Q: The target is a thioredoxin family protein from unclassified Pseudomonadota, possibly a single domain of it.

Target sequence: MSFSYSMPTVTLILYTRKDCHLCEDMHYQLQELQRDYRFEIDLRDVDAHPDWTSAYSDKVPLLLAGSDEICRYFLDLEALKEHVLS

Starting minibinder: NPATRDDIEFFLAMVEAVEKYEEDGDTSILKYVLEYFKRNPRKAFRRLRRGFRELVREAEESGDRDAIRRLVRRRQAFYSALARIERRLRQ

A: All structures and binding effects here are computed estimates that only experiments could confirm.

Q: Is Arg84Glu a swap I'd regret ordering, binding-wise?

A: Probably; predicted binding gets worse. Arg84, on the binder's fourth helix, forms a salt bridge with Asp76 in a loop of the target. With glutamate there, the complex has no reliable modelled arrangement. Replacing an attractive pair with two negative charges is the likely cause. The starting design remains the parent, the design on which the next swap is made.

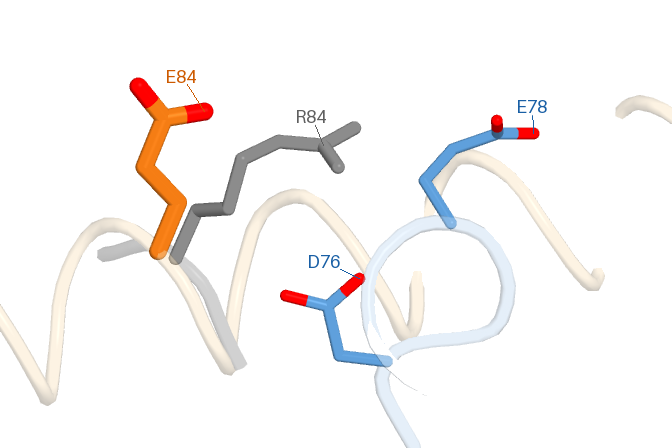
Arg84Glu near target Asp76 and Glu78, with the old side chain in gray, the new one in orange and target residues in blue. Dashes in these pictures mark polar contacts in a single prediction; some don't hold up in repeat predictions, and the text doesn't count them.

Q: Should Tyr79His be considered a gain-of-binding variant?

A: No, it is predicted to lose binding. Tyr79, also on the fourth helix, rests against Gln29 in a target helix, while the histidine variant cannot be placed on the target with confidence. The smaller, more polar ring may cover that surface less well. Tyr79 stays.

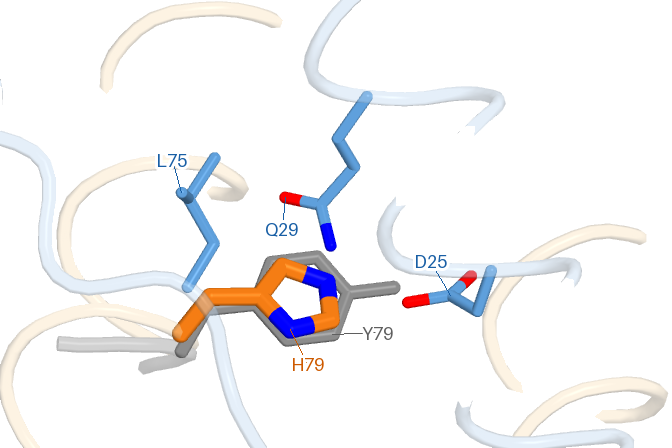
Tyr79His with target Asp25, Gln29 and Leu75.

Q: Is Glu86Ser a gain-of-affinity substitution?

A: No, it reduces predicted affinity. Glu86, toward the end of the fourth helix, lies against the target's loop residue Tyr73. Serine leaves the binding mode uncertain, perhaps because it is too short to reach the ring. The parent is unchanged.

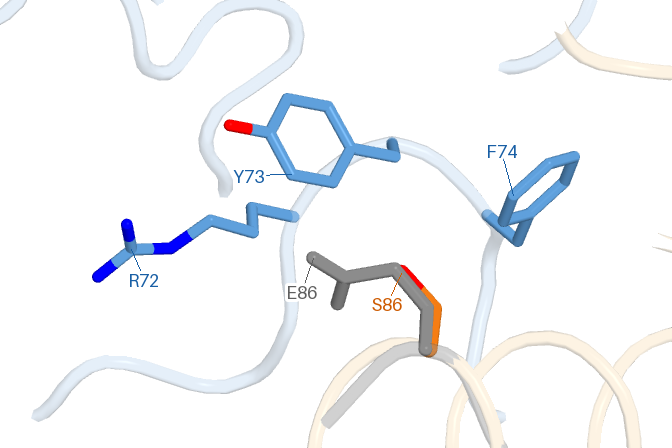
Glu86Ser with target Arg72, Tyr73 and Phe74.

Q: Does Gln76His impair binding to the target?

A: No, it greatly improves predicted binding. The binder's Gln76, on the fourth helix, touches the target's Leu77. Histidine keeps that contact and also reaches the target's Leu33, and its flat ring plausibly fits these leucines better than a flexible amide does. Binder Ser80 and Arg84 also gain close packing against target Asp76. His76 becomes part of the parent.

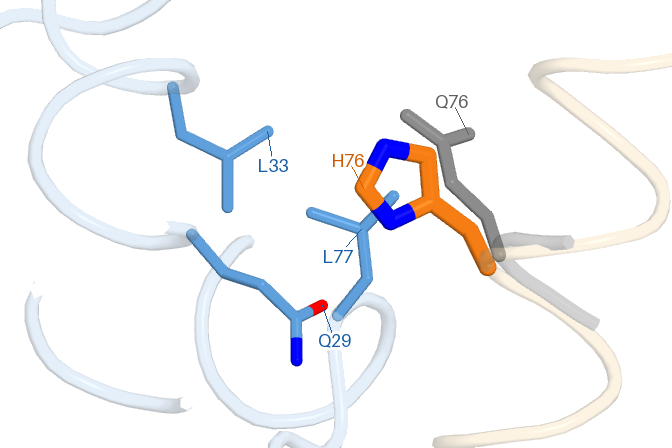
Gln76His with target Gln29, Leu33 and Leu77.

Q: Compared with this parent, does the Phe37Val version bind better?

A: No, predicted binding declines sharply. Phe37, on the binder's second helix, meets the target's loop residue Phe74. Valine still touches it, so the mere presence of a contact does not explain the loss. A small branched side chain probably offers Phe74 much less surface than an aromatic ring. Phe37 is retained.

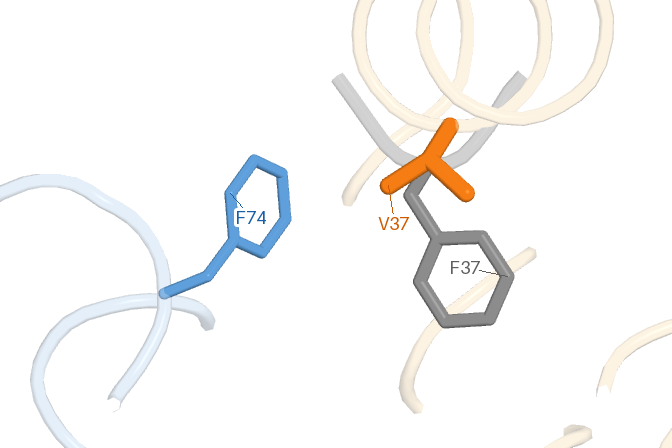
Phe37Val with target Phe74.

Q: Would I regret ordering Pro41Tyr?

A: Probably; computed binding gets much worse. Pro41, on the binder's third helix, sits against Leu22 in a target helix. Tyrosine also contacts Leu22, but elsewhere the binder's His76 loses touch with target Leu33. That suggests the bulky ring shifts the binder out of a fit that compact, rigid proline allows. The swap is dropped.

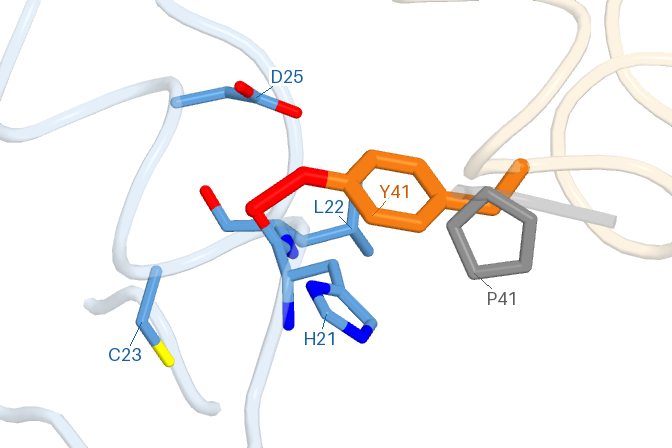
Pro41Tyr with target His21, Leu22, Cys23 and Asp25.

Q: Does Arg90Gln count as a gain-of-binding variant?

A: No, it shows a large predicted loss. Arg90, near the binder's C-terminus, makes a salt bridge with Glu69 on a target strand and leans against the target's Arg72 despite their like charges. With glutamine, no dependable binding geometry emerges. Arginine's reach and its attraction to Glu69 may outweigh the nearby repulsion, so a like-charge pair is not automatically worth removing. Arg90 stays.

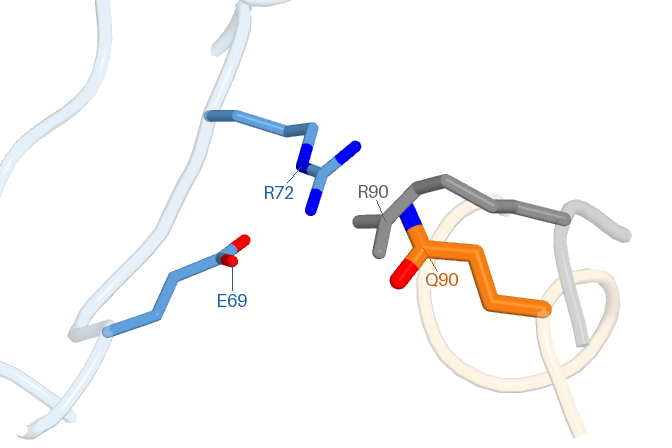
Arg90Gln with target Glu69 and Arg72.

Q: On the parent that carries His76, is Tyr79His a gain-of-affinity substitution?

A: No, predicted affinity falls steeply. In this parent, Tyr79 hydrogen-bonds to target Asp25 and lies against Gln29 and Phe74. Histidine still touches Gln29 and forms a hydrogen bond with it, but loses Asp25 and Phe74. Tyrosine's longer ring and hydroxyl seem to bridge the target's helix and loop in a way histidine cannot, which also fits the earlier round. Tyr79 is kept.

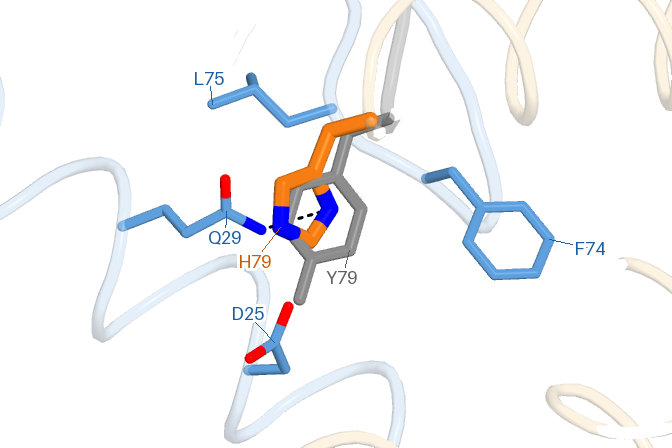
Tyr79His with target Asp25, Gln29, Phe74 and Leu75.

Q: Does Leu82Gln impair binding?

A: Yes, modelled binding is severely impaired. Leu82, on the fourth helix, is another of the binder's hydrophobic contacts with target Phe74. The glutamine variant has no well-defined position on the target. Its size is similar, so the likelier problem is a polar amide that is costly to bury beside an aromatic ring. The parent keeps leucine.

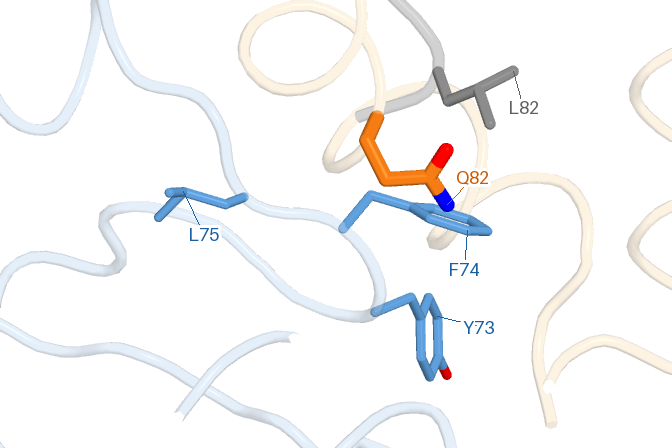
Leu82Gln, with the variant laid onto the parent's pose, beside target Tyr73, Phe74 and Leu75.

Q: Does the Ala83Glu version improve on the parent?

A: No, its predicted binding is far weaker. The binder's next residue, Ala83, nestles against target Phe74 and Asp76. With glutamate, it is unclear how the proteins would fit together. A longer side chain probably crowds this spot, and it would bring a negative charge close to Asp76. This swap cannot separate size from charge. Ala83 remains.

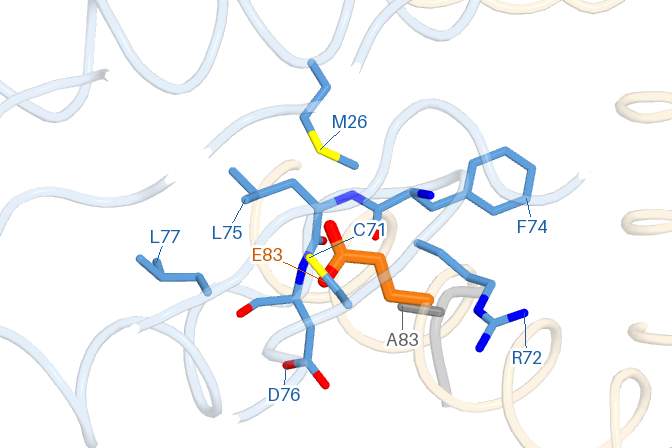
Ala83Glu, with the variant laid onto the parent's pose, beside target Met26, Cys71, Arg72, Phe74, Leu75, Asp76 and Leu77.

Q: Is Leu34Trp something I'd regret ordering?

A: Probably; binding is expected to be much worse. Leu34, on the binder's second helix, also contacts target Phe74, and the tryptophan variant yields no trustworthy pose. Tryptophan is hydrophobic too, but its double ring may be too large for the space around Phe74, or may disturb the binder's own helices. Leu34 is retained.

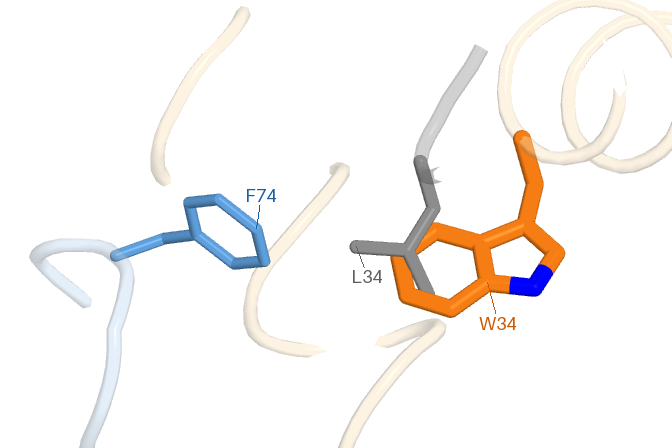
Leu34Trp with target Phe74.

Q: Should His76Ser be considered a gain-of-binding variant?

A: No, it loses a great deal of predicted binding. The binder's His76 spans target Leu33 and Leu77, whereas serine only grazes Leu77. Taken with the glutamine result, this suggests that the position needs enough reach and surface to cover both leucines. His76 stays.

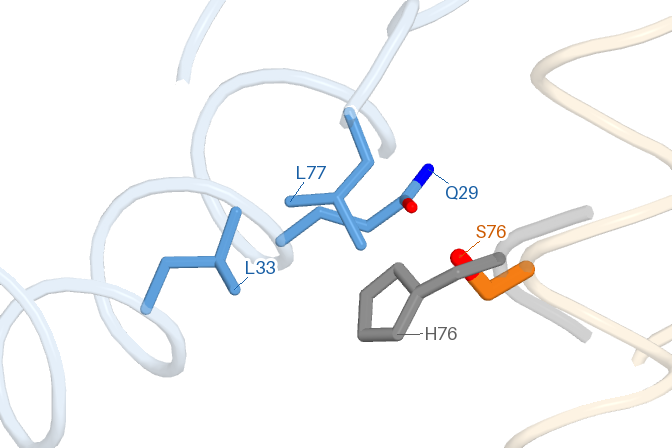
His76Ser with target Gln29, Leu33 and Leu77.

Q: Is Phe45Val a gain-of-affinity substitution?

A: Yes, predicted affinity improves greatly. Phe45, on the binder's third helix, contacts target Leu22, Asp25 and Phe74, while valine keeps only Asp25. Binder Ala83 and Arg84 also lose their close packing against target Asp76, though Arg84 keeps its salt bridge. The contacts do not explain the gain. One possibility is that the large ring crowds the interface and valine relieves the strain. Val45 joins His76 in the parent.

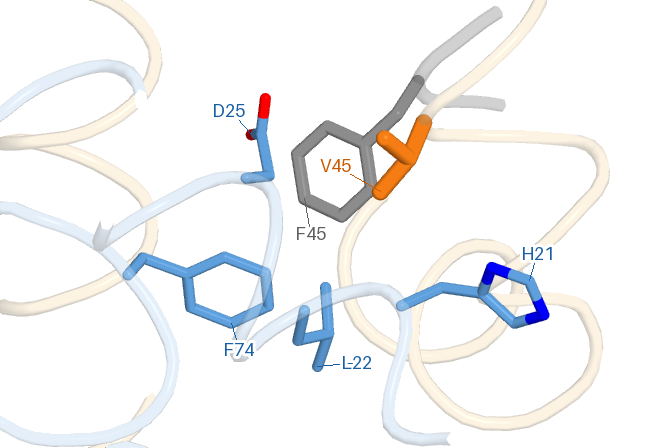
Phe45Val with target His21, Leu22, Asp25 and Phe74.

Q: Does Arg42Lys impair binding?

A: No; predicted binding is left essentially intact. Arg42, on the binder's third helix, rests against the target's His21, and lysine does the same. Binder Ala83 and Arg84 regain their packing against target Asp76, without a clear benefit. Either long, positive side chain appears to suit this spot, and the parent keeps arginine.

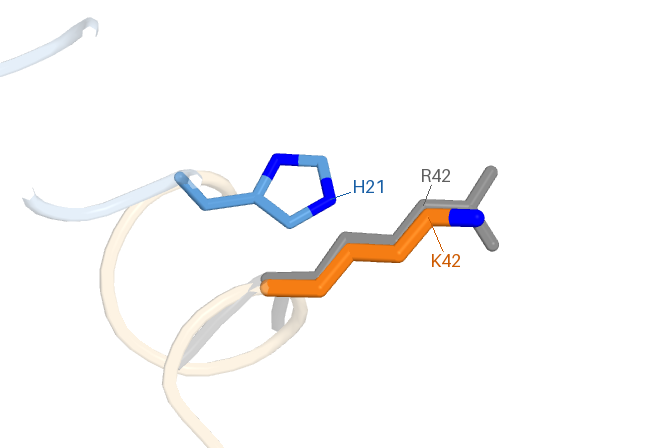
Arg42Lys with target His21.

Q: Compared with the parent, does Arg47Ser improve binding?

A: No, predicted binding is about on a par. Position 47 is on the binder's third helix, and neither arginine nor serine makes lasting contact with the target, which probably explains the tolerance. Binder Ala83 picks up a contact with target Asp76, again to little effect. The swap is not carried forward.

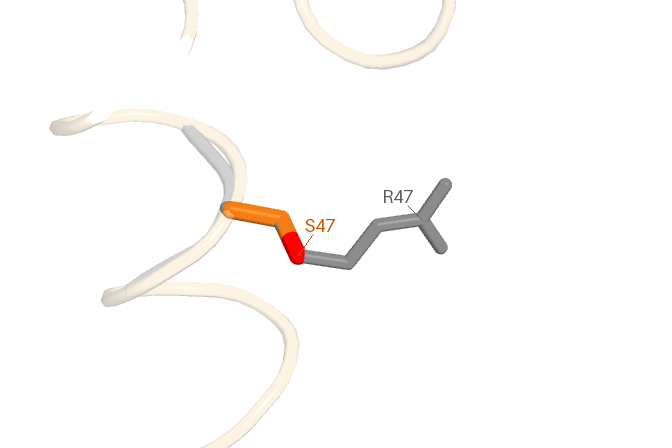
Arg47Ser, with no target residue close enough to be drawn.

Q: Would I regret ordering Arg74Gln?

A: Not really; computed binding is roughly unchanged. The binder's Arg74 is on the fourth helix, which supplies much of the interface, but neither it nor glutamine consistently touches the target. Its charge therefore seems to matter little for binding. The parent stays as it is.

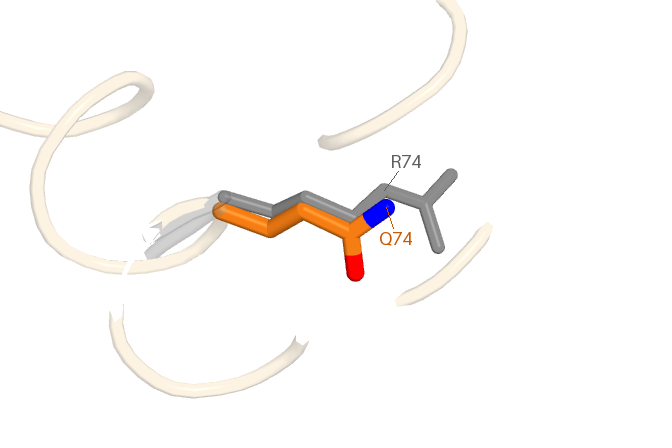
Arg74Gln, with no target residue near enough to show.

Q: Does Glu86Ala count as a gain-of-binding variant?

A: No, the predicted loss is large. The binder's Glu86 still lies against target Tyr73, and with alanine the complex has no convincing arrangement. Alanine favors helices, so poor helix formation is an unlikely explanation. Like serine, it lacks both the length and the charge of glutamate, and either could matter. Glu86 is kept.

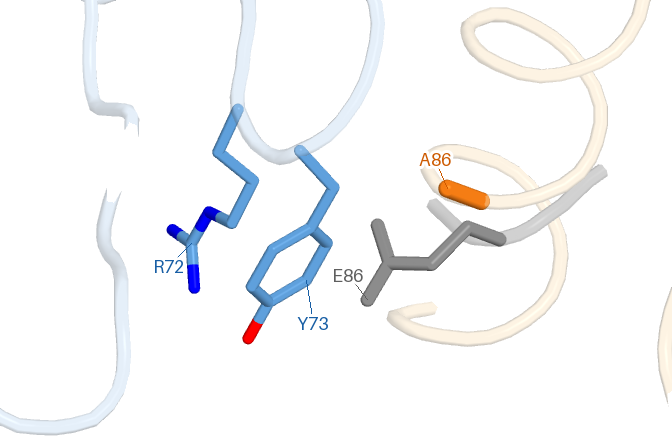
Glu86Ala with target Arg72 and Tyr73.

Q: Which design is best overall?

A: The one with Phe45Val + Gln76His. It is predicted to bind far better than the starting design, and its interface is modelled with confidence.

Final sequence: NPATRDDIEFFLAMVEAVEKYEEDGDTSILKYVLEYFKRNPRKAVRRLRRGFRELVREAEESGDRDAIRRLVRRRHAFYSALARIERRLRQ

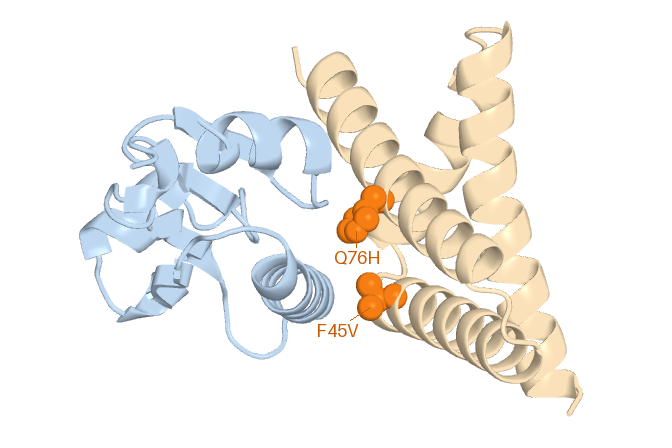
The whole final complex, with the target in pale blue, the binder in pale orange and the side chains changed by Phe45Val + Gln76His as orange spheres.

Q: What does this target want from a binder?

A: The predictions favor a closely fitted hydrophobic cradle around the target's Phe74, built from binder Leu34, Phe37, Tyr79, Leu82 and Ala83. That means leucine-sized nonpolar side chains at 34 and 82, an aromatic ring at 37 and a small residue at 83. Tyrosine at 79 also supplies a hydrogen bond to target Asp25.

Nearby, they favor histidine at binder position 76 to cover target Leu33 and Leu77, compact proline at 41 against target Leu22, and valine over phenylalanine at 45 beside target Asp25.

Among the binder's charged residues, they favor Arg84 opposite target Asp76, Glu86 against target Tyr73, and Arg90 beside target Arg72, although Arg90's salt bridge to Glu69 is absent from the final model. Binder Arg75 pairs with target Glu32, and Ser80 and Arg87 hydrogen-bond to the target's backbone, but no round tests these. Position 42 accepts lysine, and binder positions 47 and 74 tolerate losing their charge.

The predictions argue against negative charge near target Asp76, a polar amide at binder position 82, bulky rings at 34, 41 or 45, and shorter side chains at 37, 76, 79, 86 or 90. They favor matching each side chain to its space over simply adding contacts.